A surface made of helix flanks, short strands and loops poses an awkward chemical problem. Leucine and isoleucine side chains lie among serines, charged groups and exposed backbone, so a binder has to cover the greasy parts without leaving polar atoms stranded. A 117-residue nanobody faced such a site on a bacterial enzyme, the rhamnolipid biosynthesis 3-oxoacyl-[acyl-carrier-protein] reductase.

Target sequence: MRLESAKVALITGGSRGLGLALARALAERGWSLVIDARGAEALEQARRELSARTSLIALPGDVADPEHARALVEAARSLGGIDVLVNNASILGPSPQPGLADYPLEVLERVYRVNVFAPLRLIQLALPALKPGARILNITSDAAVEGYAGWGGYGSSKAALEQLCRVLAAEHPELRVYWVDPGDMNTQMQQEAFPGEDISDRLPPEASVPGLLELVEGEHPSGRYKARELAGVAR

Starting nanobody: EVQLVESGGGLVQPGGSLRLSCVGSGRTVSDNVMGWYRQAPGQEPEFLARIMSDGVTGYADSVKGRFTISRDLAKSTVYLQMDYLKPEDTAVYYCNAFILKTATLAWGQGTQVTVSS

Here is the predicted structure of the unmutated complex.
Amino acid sequence: MRLESAKVALITGGSRGLGLALARALAERGWSLVIDARGAEALEQARRELSARTSLIALPGDVADPEHARALVEAARSLGGIDVLVNNASILGPSPQPGLADYPLEVLERVYRVNVFAPLRLIQLALPALKPGARILNITSDAAVEGYAGWGGYGSSKAALEQLCRVLAAEHPELRVYWVDPGDMNTQMQQEAFPGEDISDRLPPEASVPGLLELVEGEHPSGRYKARELAGVAR
Amino acid sequence: EVQLVESGGGLVQPGGSLRLSCVGSGRTVSDNVMGWYRQAPGQEPEFLARIMSDGVTGYADSVKGRFTISRDLAKSTVYLQMDYLKPEDTAVYYCNAFILKTATLAWGQGTQVTVSS
């Protein structure tokens, strides 16, 4: 009988890409997991794989749905609380990405609901369930800080998320709040950003996981990090 | 409708033992994540232990080594064996279930445990 409490990570967007890569690494390290995704088939595949390694609850749903966000936190509480919250689920918006002058504002509202409001709501709901020493990782992008043409919808949403993280860190010095640029990755979202282009030259999402693990398990202060720079330092 | 009923609470001296029981309706115990929590006045419920539908258990650090969760599927019952009790273990103890099909929680009514000389 195992008597040790496993640490618990709640990861949104855990059925593919960076979220799945991080979930795999944490499962290997004995973490209990709560993951979500909108796509039920990919989520069930992830559930079968990860449940062989660790205790897991996989919930299909939309992070922008308040009832789903509550269910995610309740699932994590049922596993013992939250040691790490990872706000990883996001959407690009339209593909190809429109310029800001032509951006349909109704679509931009949806992008903000998923990329900005949902992470904040999940943080708000999770606060009472955070265990001592918990950290909050918010996956952002260099599009949050660079004015790349064509990235105004996604990029502005990630900039908004980063500013929310800065304010949250200032309001809660007892928390460890990280906003993290994972770098360009060979993922479905990256392909959506470059439709019809060959993106096989990007690193796989696993390349960014060592840096995320440094934030999950290390003692870094709250702040903005680039995952691949951390991996080089942590070795 | 999910129903959970705890029993087994009471007054016990420091160093003593108690076993709590939680009877669940239907397939609640077999199909879901079952847990034990405690709540002292004015505080949020504290997680103690859980047992997954496949039988894998987990414990809070504060009770590891002293508390054991188990279940008897034939009786639709989850147990919490509490050994080496201390005055700080005094609380109302709750059973709950995270219902996997609906992603919702069900709570029992609670049972009082008091540890004092």

All structures here were predicted, and every effect reflects a computed score of the interface, not a measurement. Numbering runs sequentially along each chain and follows no antibody scheme.

The starting model engaged the target through all three binding loops (CDR1 to CDR3) and part of the framework. A script made each variant from the incumbent, the best design up to that point. Substitutions always refer to the nanobody.

## Variant 1: CDR2 and position 98

Arg50→Lys, Thr57→Ile and Tyr59→Leu in CDR2 came with Phe98→Asn in CDR3. Arg50 had hydrogen-bonded to target Ser32 and leaned on Leu79, Thr57 had no steady partner, and Tyr59 made a backbone hydrogen bond with target Ser5. Phe98 nestled among the target's Ile57, Leu59, Glu74, Ala75 and Ser78.

Predicted binding was far weaker, and the model could not place the nanobody reliably. A small polar amide seems a poor match for the patch under Phe98, though the four changes could not be separated.

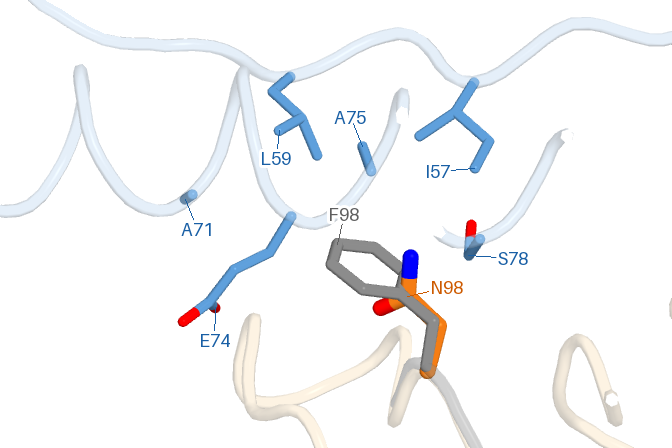
Phe98→Asn overlaid on the incumbent's pose, with the old side chain in gray, the new in orange, and target residues including Ile57, Leu59 and Ala75 in blue. The close-ups each come from a single predicted structure, whose polar contacts are dashed; the text goes by what most predictions agree on, which may be fewer bonds.

## Variant 2: Methionine at 98

Phe98→Met alone replaced the ring that bridged the target's Ile57 strand and Ala75 helix. The variant scored far below the incumbent, with no dependable pose. Methionine is hydrophobic too, so the ring's flat, rigid shape probably mattered.

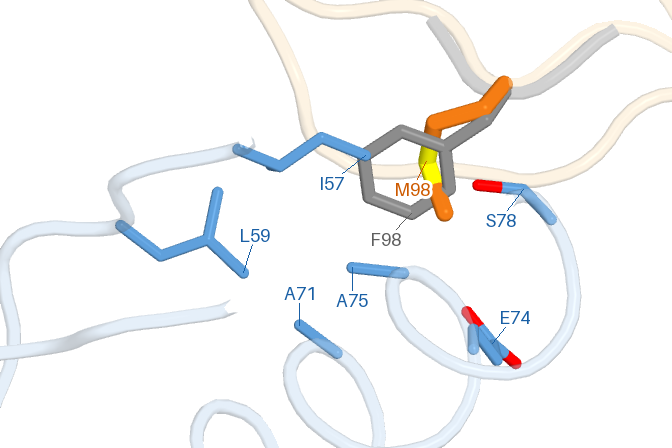
Phe98→Met on the incumbent's pose, near target Ile57, Leu59 and Ala75.

## Variant 3: Tyrosine at 100

Leu100→Tyr changed a CDR3 residue that rested against target Ile57. The result was a large predicted gain, and this variant became the incumbent.

Tyr100 lay against the same isoleucine, while nanobody Ala103 lost its packing with target Leu59. Those contacts do not explain the gain, but a broad aromatic face may have covered Ile57 better than leucine's branched tip.

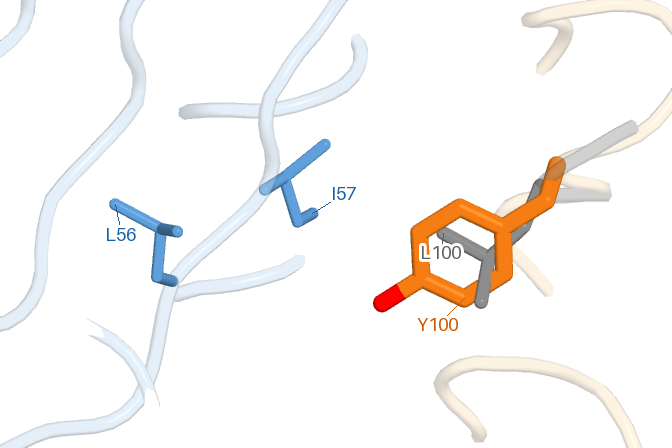
Leu100→Tyr beside target Leu56 and Ile57.

## Variant 4: Asparagine at 58

Gly58→Asn added a side chain at a CDR2 position with no consistent target contact. It ranked far worse, and the model settled on no clear arrangement. Glycine fits tight spaces and allows unusual backbone angles, and either property may have been needed.

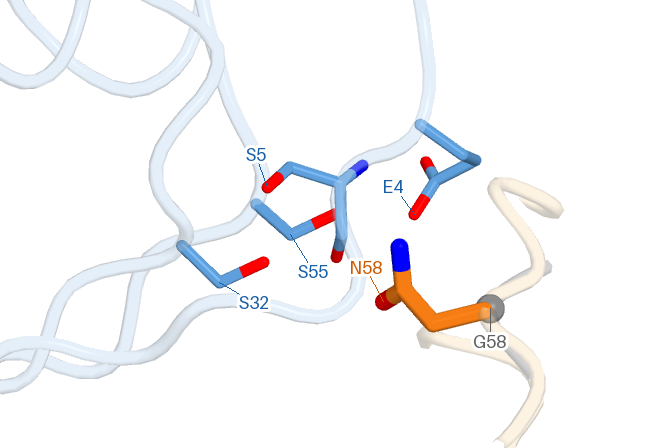
Gly58→Asn on the incumbent's pose, near target Glu4, Ser5, Ser32 and Ser55.

## Variant 5: Tryptophan at 58

Gly58→Trp gave the same noncontacting position the largest side chain available. A large predicted loss followed.

Trp58 met target Arg53, Thr54 and Ser55 in a shifted pose. Nanobody Ala103 reached target Ala71, but Met52 came away from target Ser55 and Leu79, and Leu105 stopped packing against target Glu74. Making room for the ring apparently cost more than its contacts returned.

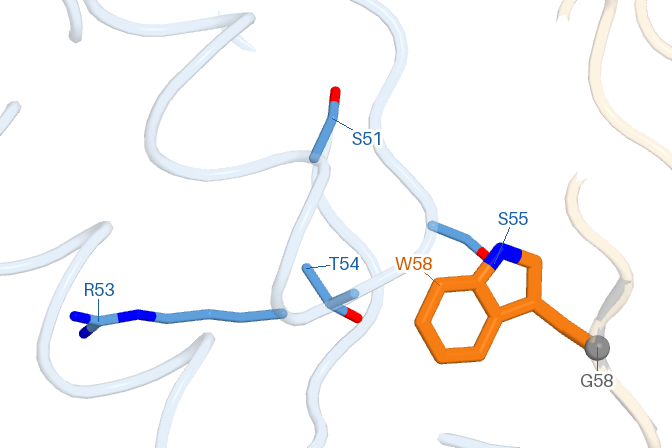
Gly58→Trp near target Arg53, Thr54 and Ser55, with the incumbent overlaid on the variant's pose.

## Variant 6: Position 58 and CDR3

This variant combined Gly58→Asn, Tyr100→Ile, Thr104→Ile and Leu105→Asn. Gly58 had no regular partner and Tyr100 covered target Ile57. Thr104 grazed target Glu74, which Leu105 held through packing and a backbone hydrogen bond.

The combination scored far below the incumbent and gave no trustworthy pose. Gly58→Asn had done that alone, so little could be learned about the other three.

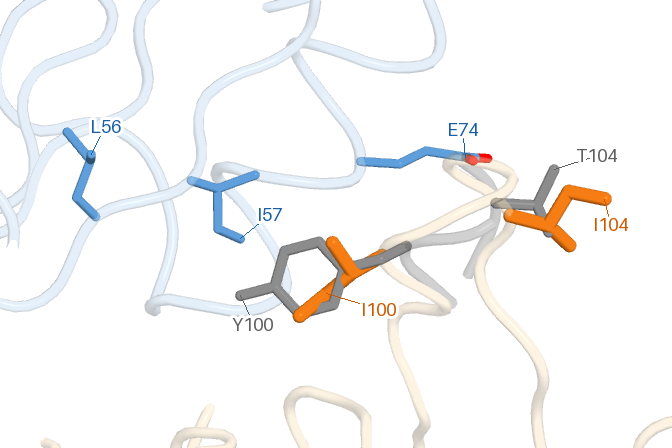
Tyr100→Ile and Thr104→Ile on the incumbent's pose, with target Leu56, Ile57 and Glu74.

## Variant 7: Glutamate at 58

Gly58→Glu put a negative charge where glycine had made no lasting contact. Predicted binding was much weaker, and the placement became uncertain. With amide, aromatic and acidic replacements all losing, the likely issue was space or backbone shape.

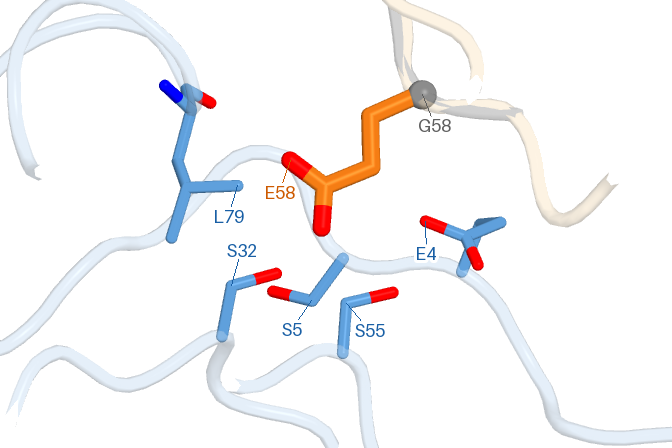
Gly58→Glu on the incumbent's pose, near target Glu4, Ser32, Ser55 and Leu79.

## Variant 8: Alanine at 56

Val56→Ala trimmed a CDR2 side chain that only brushed target Ser55. The ranking was essentially unchanged, and the incumbent stayed. Alanine made the same faint contact, suggesting that valine's extra methyl groups had contributed little.

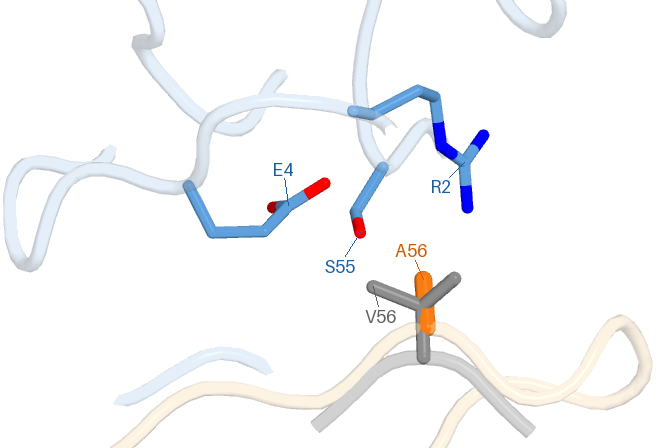
Val56→Ala near target Arg2, Glu4 and Ser55.

## Variant 9: Isoleucine at 98

Phe98→Ile swapped the ring lying across target Ile57, Leu59 and the neighboring helix for a branched aliphatic group. The predicted loss was large, and no convincing complex emerged. Like methionine, isoleucine probably could not reproduce the ring's spread over both strand and helix.

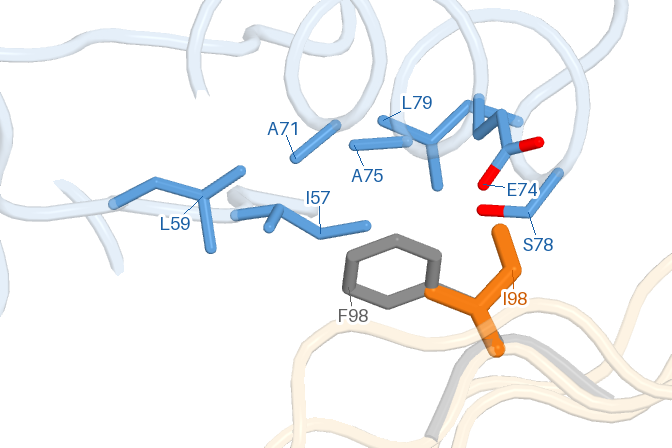
Phe98→Ile on the incumbent's pose, among target Ile57, Leu59, Ala75 and Ser78.

## Variant 10: CDR1 and CDR3

Thr28→Ile and Val29→Ile altered CDR1 residues without steady target contacts. They came with Tyr100→Phe, over target Ile57, and Ala103→Gly, where alanine had skimmed target Leu59, Ala71 and Glu74.

The variant ranked far worse and could not be placed with confidence. Glycine may have loosened CDR3, or the isoleucines may have disturbed CDR1, but no single cause was isolated.

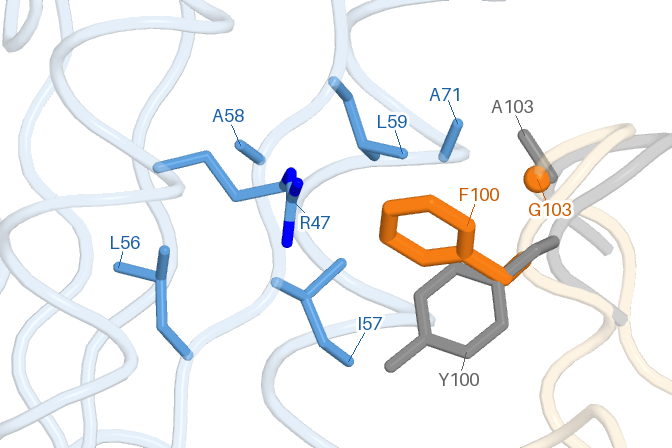
Tyr100→Phe and Ala103→Gly on the incumbent's pose, near target Ile57, Leu59 and Ala71.

## Variant 11: Valine at 100

Tyr100→Val shortened the side chain covering target Ile57. It scored far below the incumbent. Valine lost that contact and only grazed target Leu59, although nanobody Ala103 regained its packing there. Position 100 seemed to need enough reach to cover Ile57.

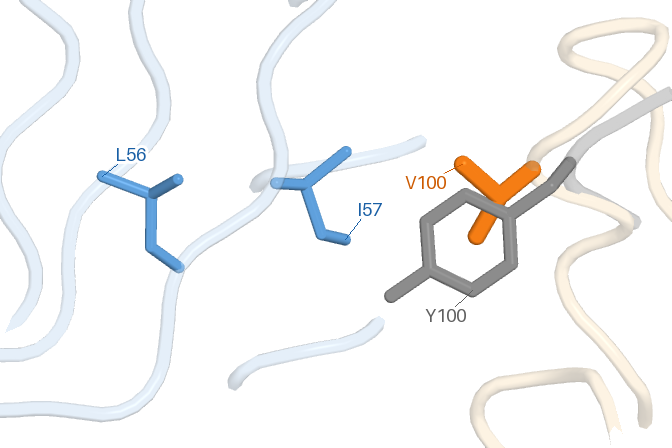
Tyr100→Val beside target Leu56 and Ile57.

## Variant 12: Lysine at 56

Val56→Lys placed a long, positively charged side chain where valine had lightly touched target Ser55. Predicted binding was stronger, making this the new incumbent, with both Lys56 and Tyr100.

The lysine hydrogen-bonded to the backbone of target Ser51 and lay along Thr54. Its length probably let it collect interactions beyond the reach of valine or alanine, with the carbon chain packing and the amine serving as a donor.

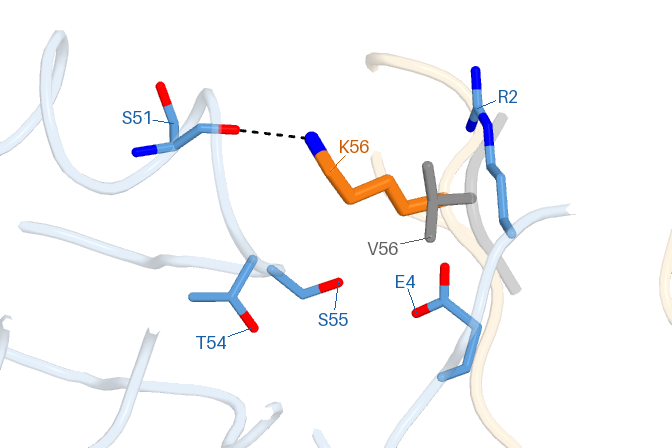
Val56→Lys with target Ser51, Thr54 and Ser55.

## Variant 13: CDR2 and position 100

Gly55→Leu, Lys56→Tyr, Thr57→Asn and Tyr100→Trp arrived together. Gly55 had no stable contact, Lys56 engaged target Ser51 and Thr54, Thr57 brushed target Glu4, and Tyr100 sat on target Ile57.

They brought a large predicted loss and left the pose unresolved. Removing lysine's amine, replacing a loop glycine or enlarging the ring at 100 could each have contributed.

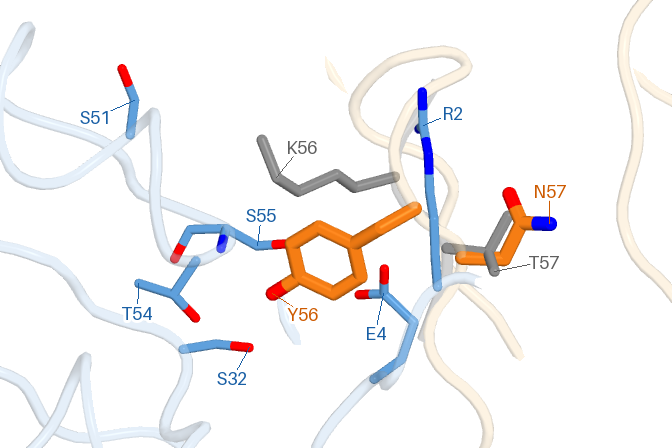
Lys56→Tyr and Thr57→Asn on the incumbent's pose, near target Glu4, Ser51 and Thr54.

## Variant 14: Position 50 and CDR3

Arg50→Phe was joined by Tyr100→Phe, Ala103→Arg and Thr104→Lys. In the incumbent, Arg50 hydrogen-bonded to target Ser32 and Ser55 and rested on Leu79. Tyr100 covered target Ile57, Ala103 just reached target Ala71, and Thr104 had no steady partner.

This variant ranked better and became the incumbent, carrying all four substitutions forward.

Phe50 gave up the hydrogen bonds and packed against target Ser55 and Leu79, while nanobody Met52 lost contact with that leucine. Phe100 stayed on target Ile57. Arg103 stretched across target Leu59 and Ala71 and hydrogen-bonded to His68 and the backbone of Pro60. Lys104 only grazed target Glu74, with which Leu105 regained a backbone hydrogen bond.

Arginine's greasy stem and polar tip plausibly suited that mixed surface, but none of the four substitutions was tested alone.

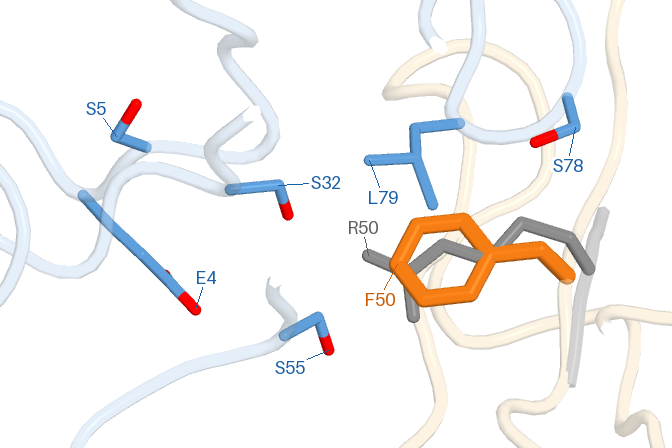
Arg50→Phe with target Ser32, Ser55 and Leu79.

## Variant 15: Tyrosine at 105

Leu105→Tyr changed a CDR3 residue that lay against the target helix at Glu74, Arg77 and Ser78, with a backbone hydrogen bond to Glu74. Predicted binding was weaker.

The nanobody adopted a different pose, in which Tyr105 met target Arg47 and hydrogen-bonded to the backbone of target Leu56 and Ala58. The ring may have fitted poorly in leucine's place on the helix.

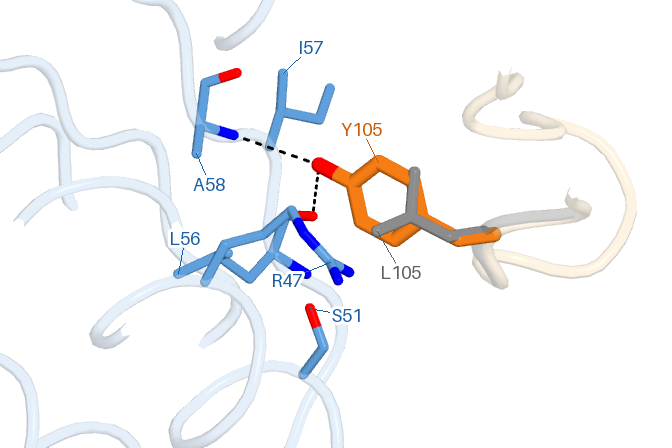
Leu105→Tyr near target Arg47, Leu56 and Ala58, with the incumbent overlaid on the variant's pose.

## Variant 16: Tryptophan at 105

Leu105→Trp replaced the same leucine on target Glu74, Arg77 and Ser78. The variant scored far below the incumbent.

Tryptophan kept those neighbors and hydrogen-bonded to Glu74. Nanobody Lys56 gained packing with target Ser55, and Tyr59 and Asp61 formed hydrogen bonds with target Ser5. However, Phe98 lost target Ile57 and Leu59. The bulky indole may have levered CDR3 off that strand, a cost the added contacts did not repay.

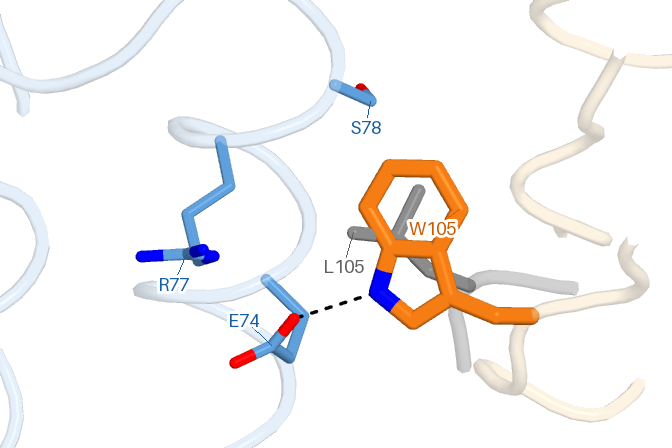
Leu105→Trp against target Glu74, Arg77 and Ser78.

## What this target wants

The best design was variant 14, which ranked far better than the start and had a confidently predicted interface. It carried Arg50→Phe, Val56→Lys, Leu100→Phe, Ala103→Arg and Thr104→Lys.

Final sequence: EVQLVESGGGLVQPGGSLRLSCVGSGRTVSDNVMGWYRQAPGQEPEFLAFIMSDGKTGYADSVKGRFTISRDLAKSTVYLQMDYLKPEDTAVYYCNAFIFKTRKLAWGQGTQVTVSS

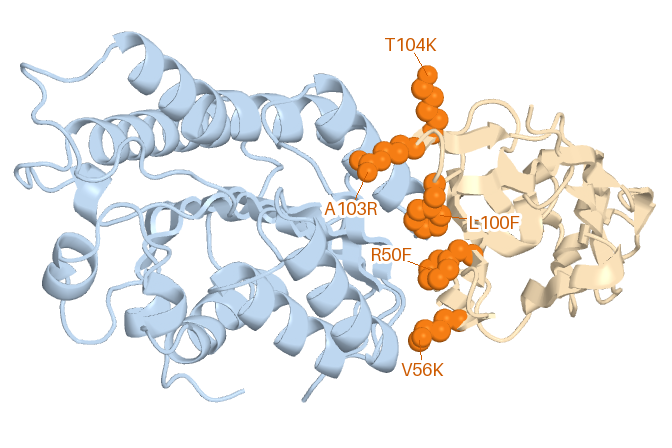
The final complex, with the target in pale blue, the nanobody in pale orange and side chains that differ from the start as orange spheres.

The predictions favored aromatic cover for the target's hydrophobic strand: Phe98 spanning target Ile57, Leu59 and the adjacent helix, and tyrosine or phenylalanine at nanobody position 100 over Ile57. Leucine was preferred at 105, against the helix. In the framework, the unchanged Tyr37 hydrogen-bonded to the backbone of target Arg77, and Phe47 covered target Leu79 and Gly80.

Around that core, the models favored long side chains that both pack and donate hydrogen bonds to target backbone. Lys56 showed this alone, whereas Arg103, like the ring at 50, was supported only as part of a group.

The changes to avoid, by these predictions, were nonaromatic replacements for Phe98, a short side chain at 100, large rings at 105 and substitutions of Gly58, which mattered despite having no steady contact of its own.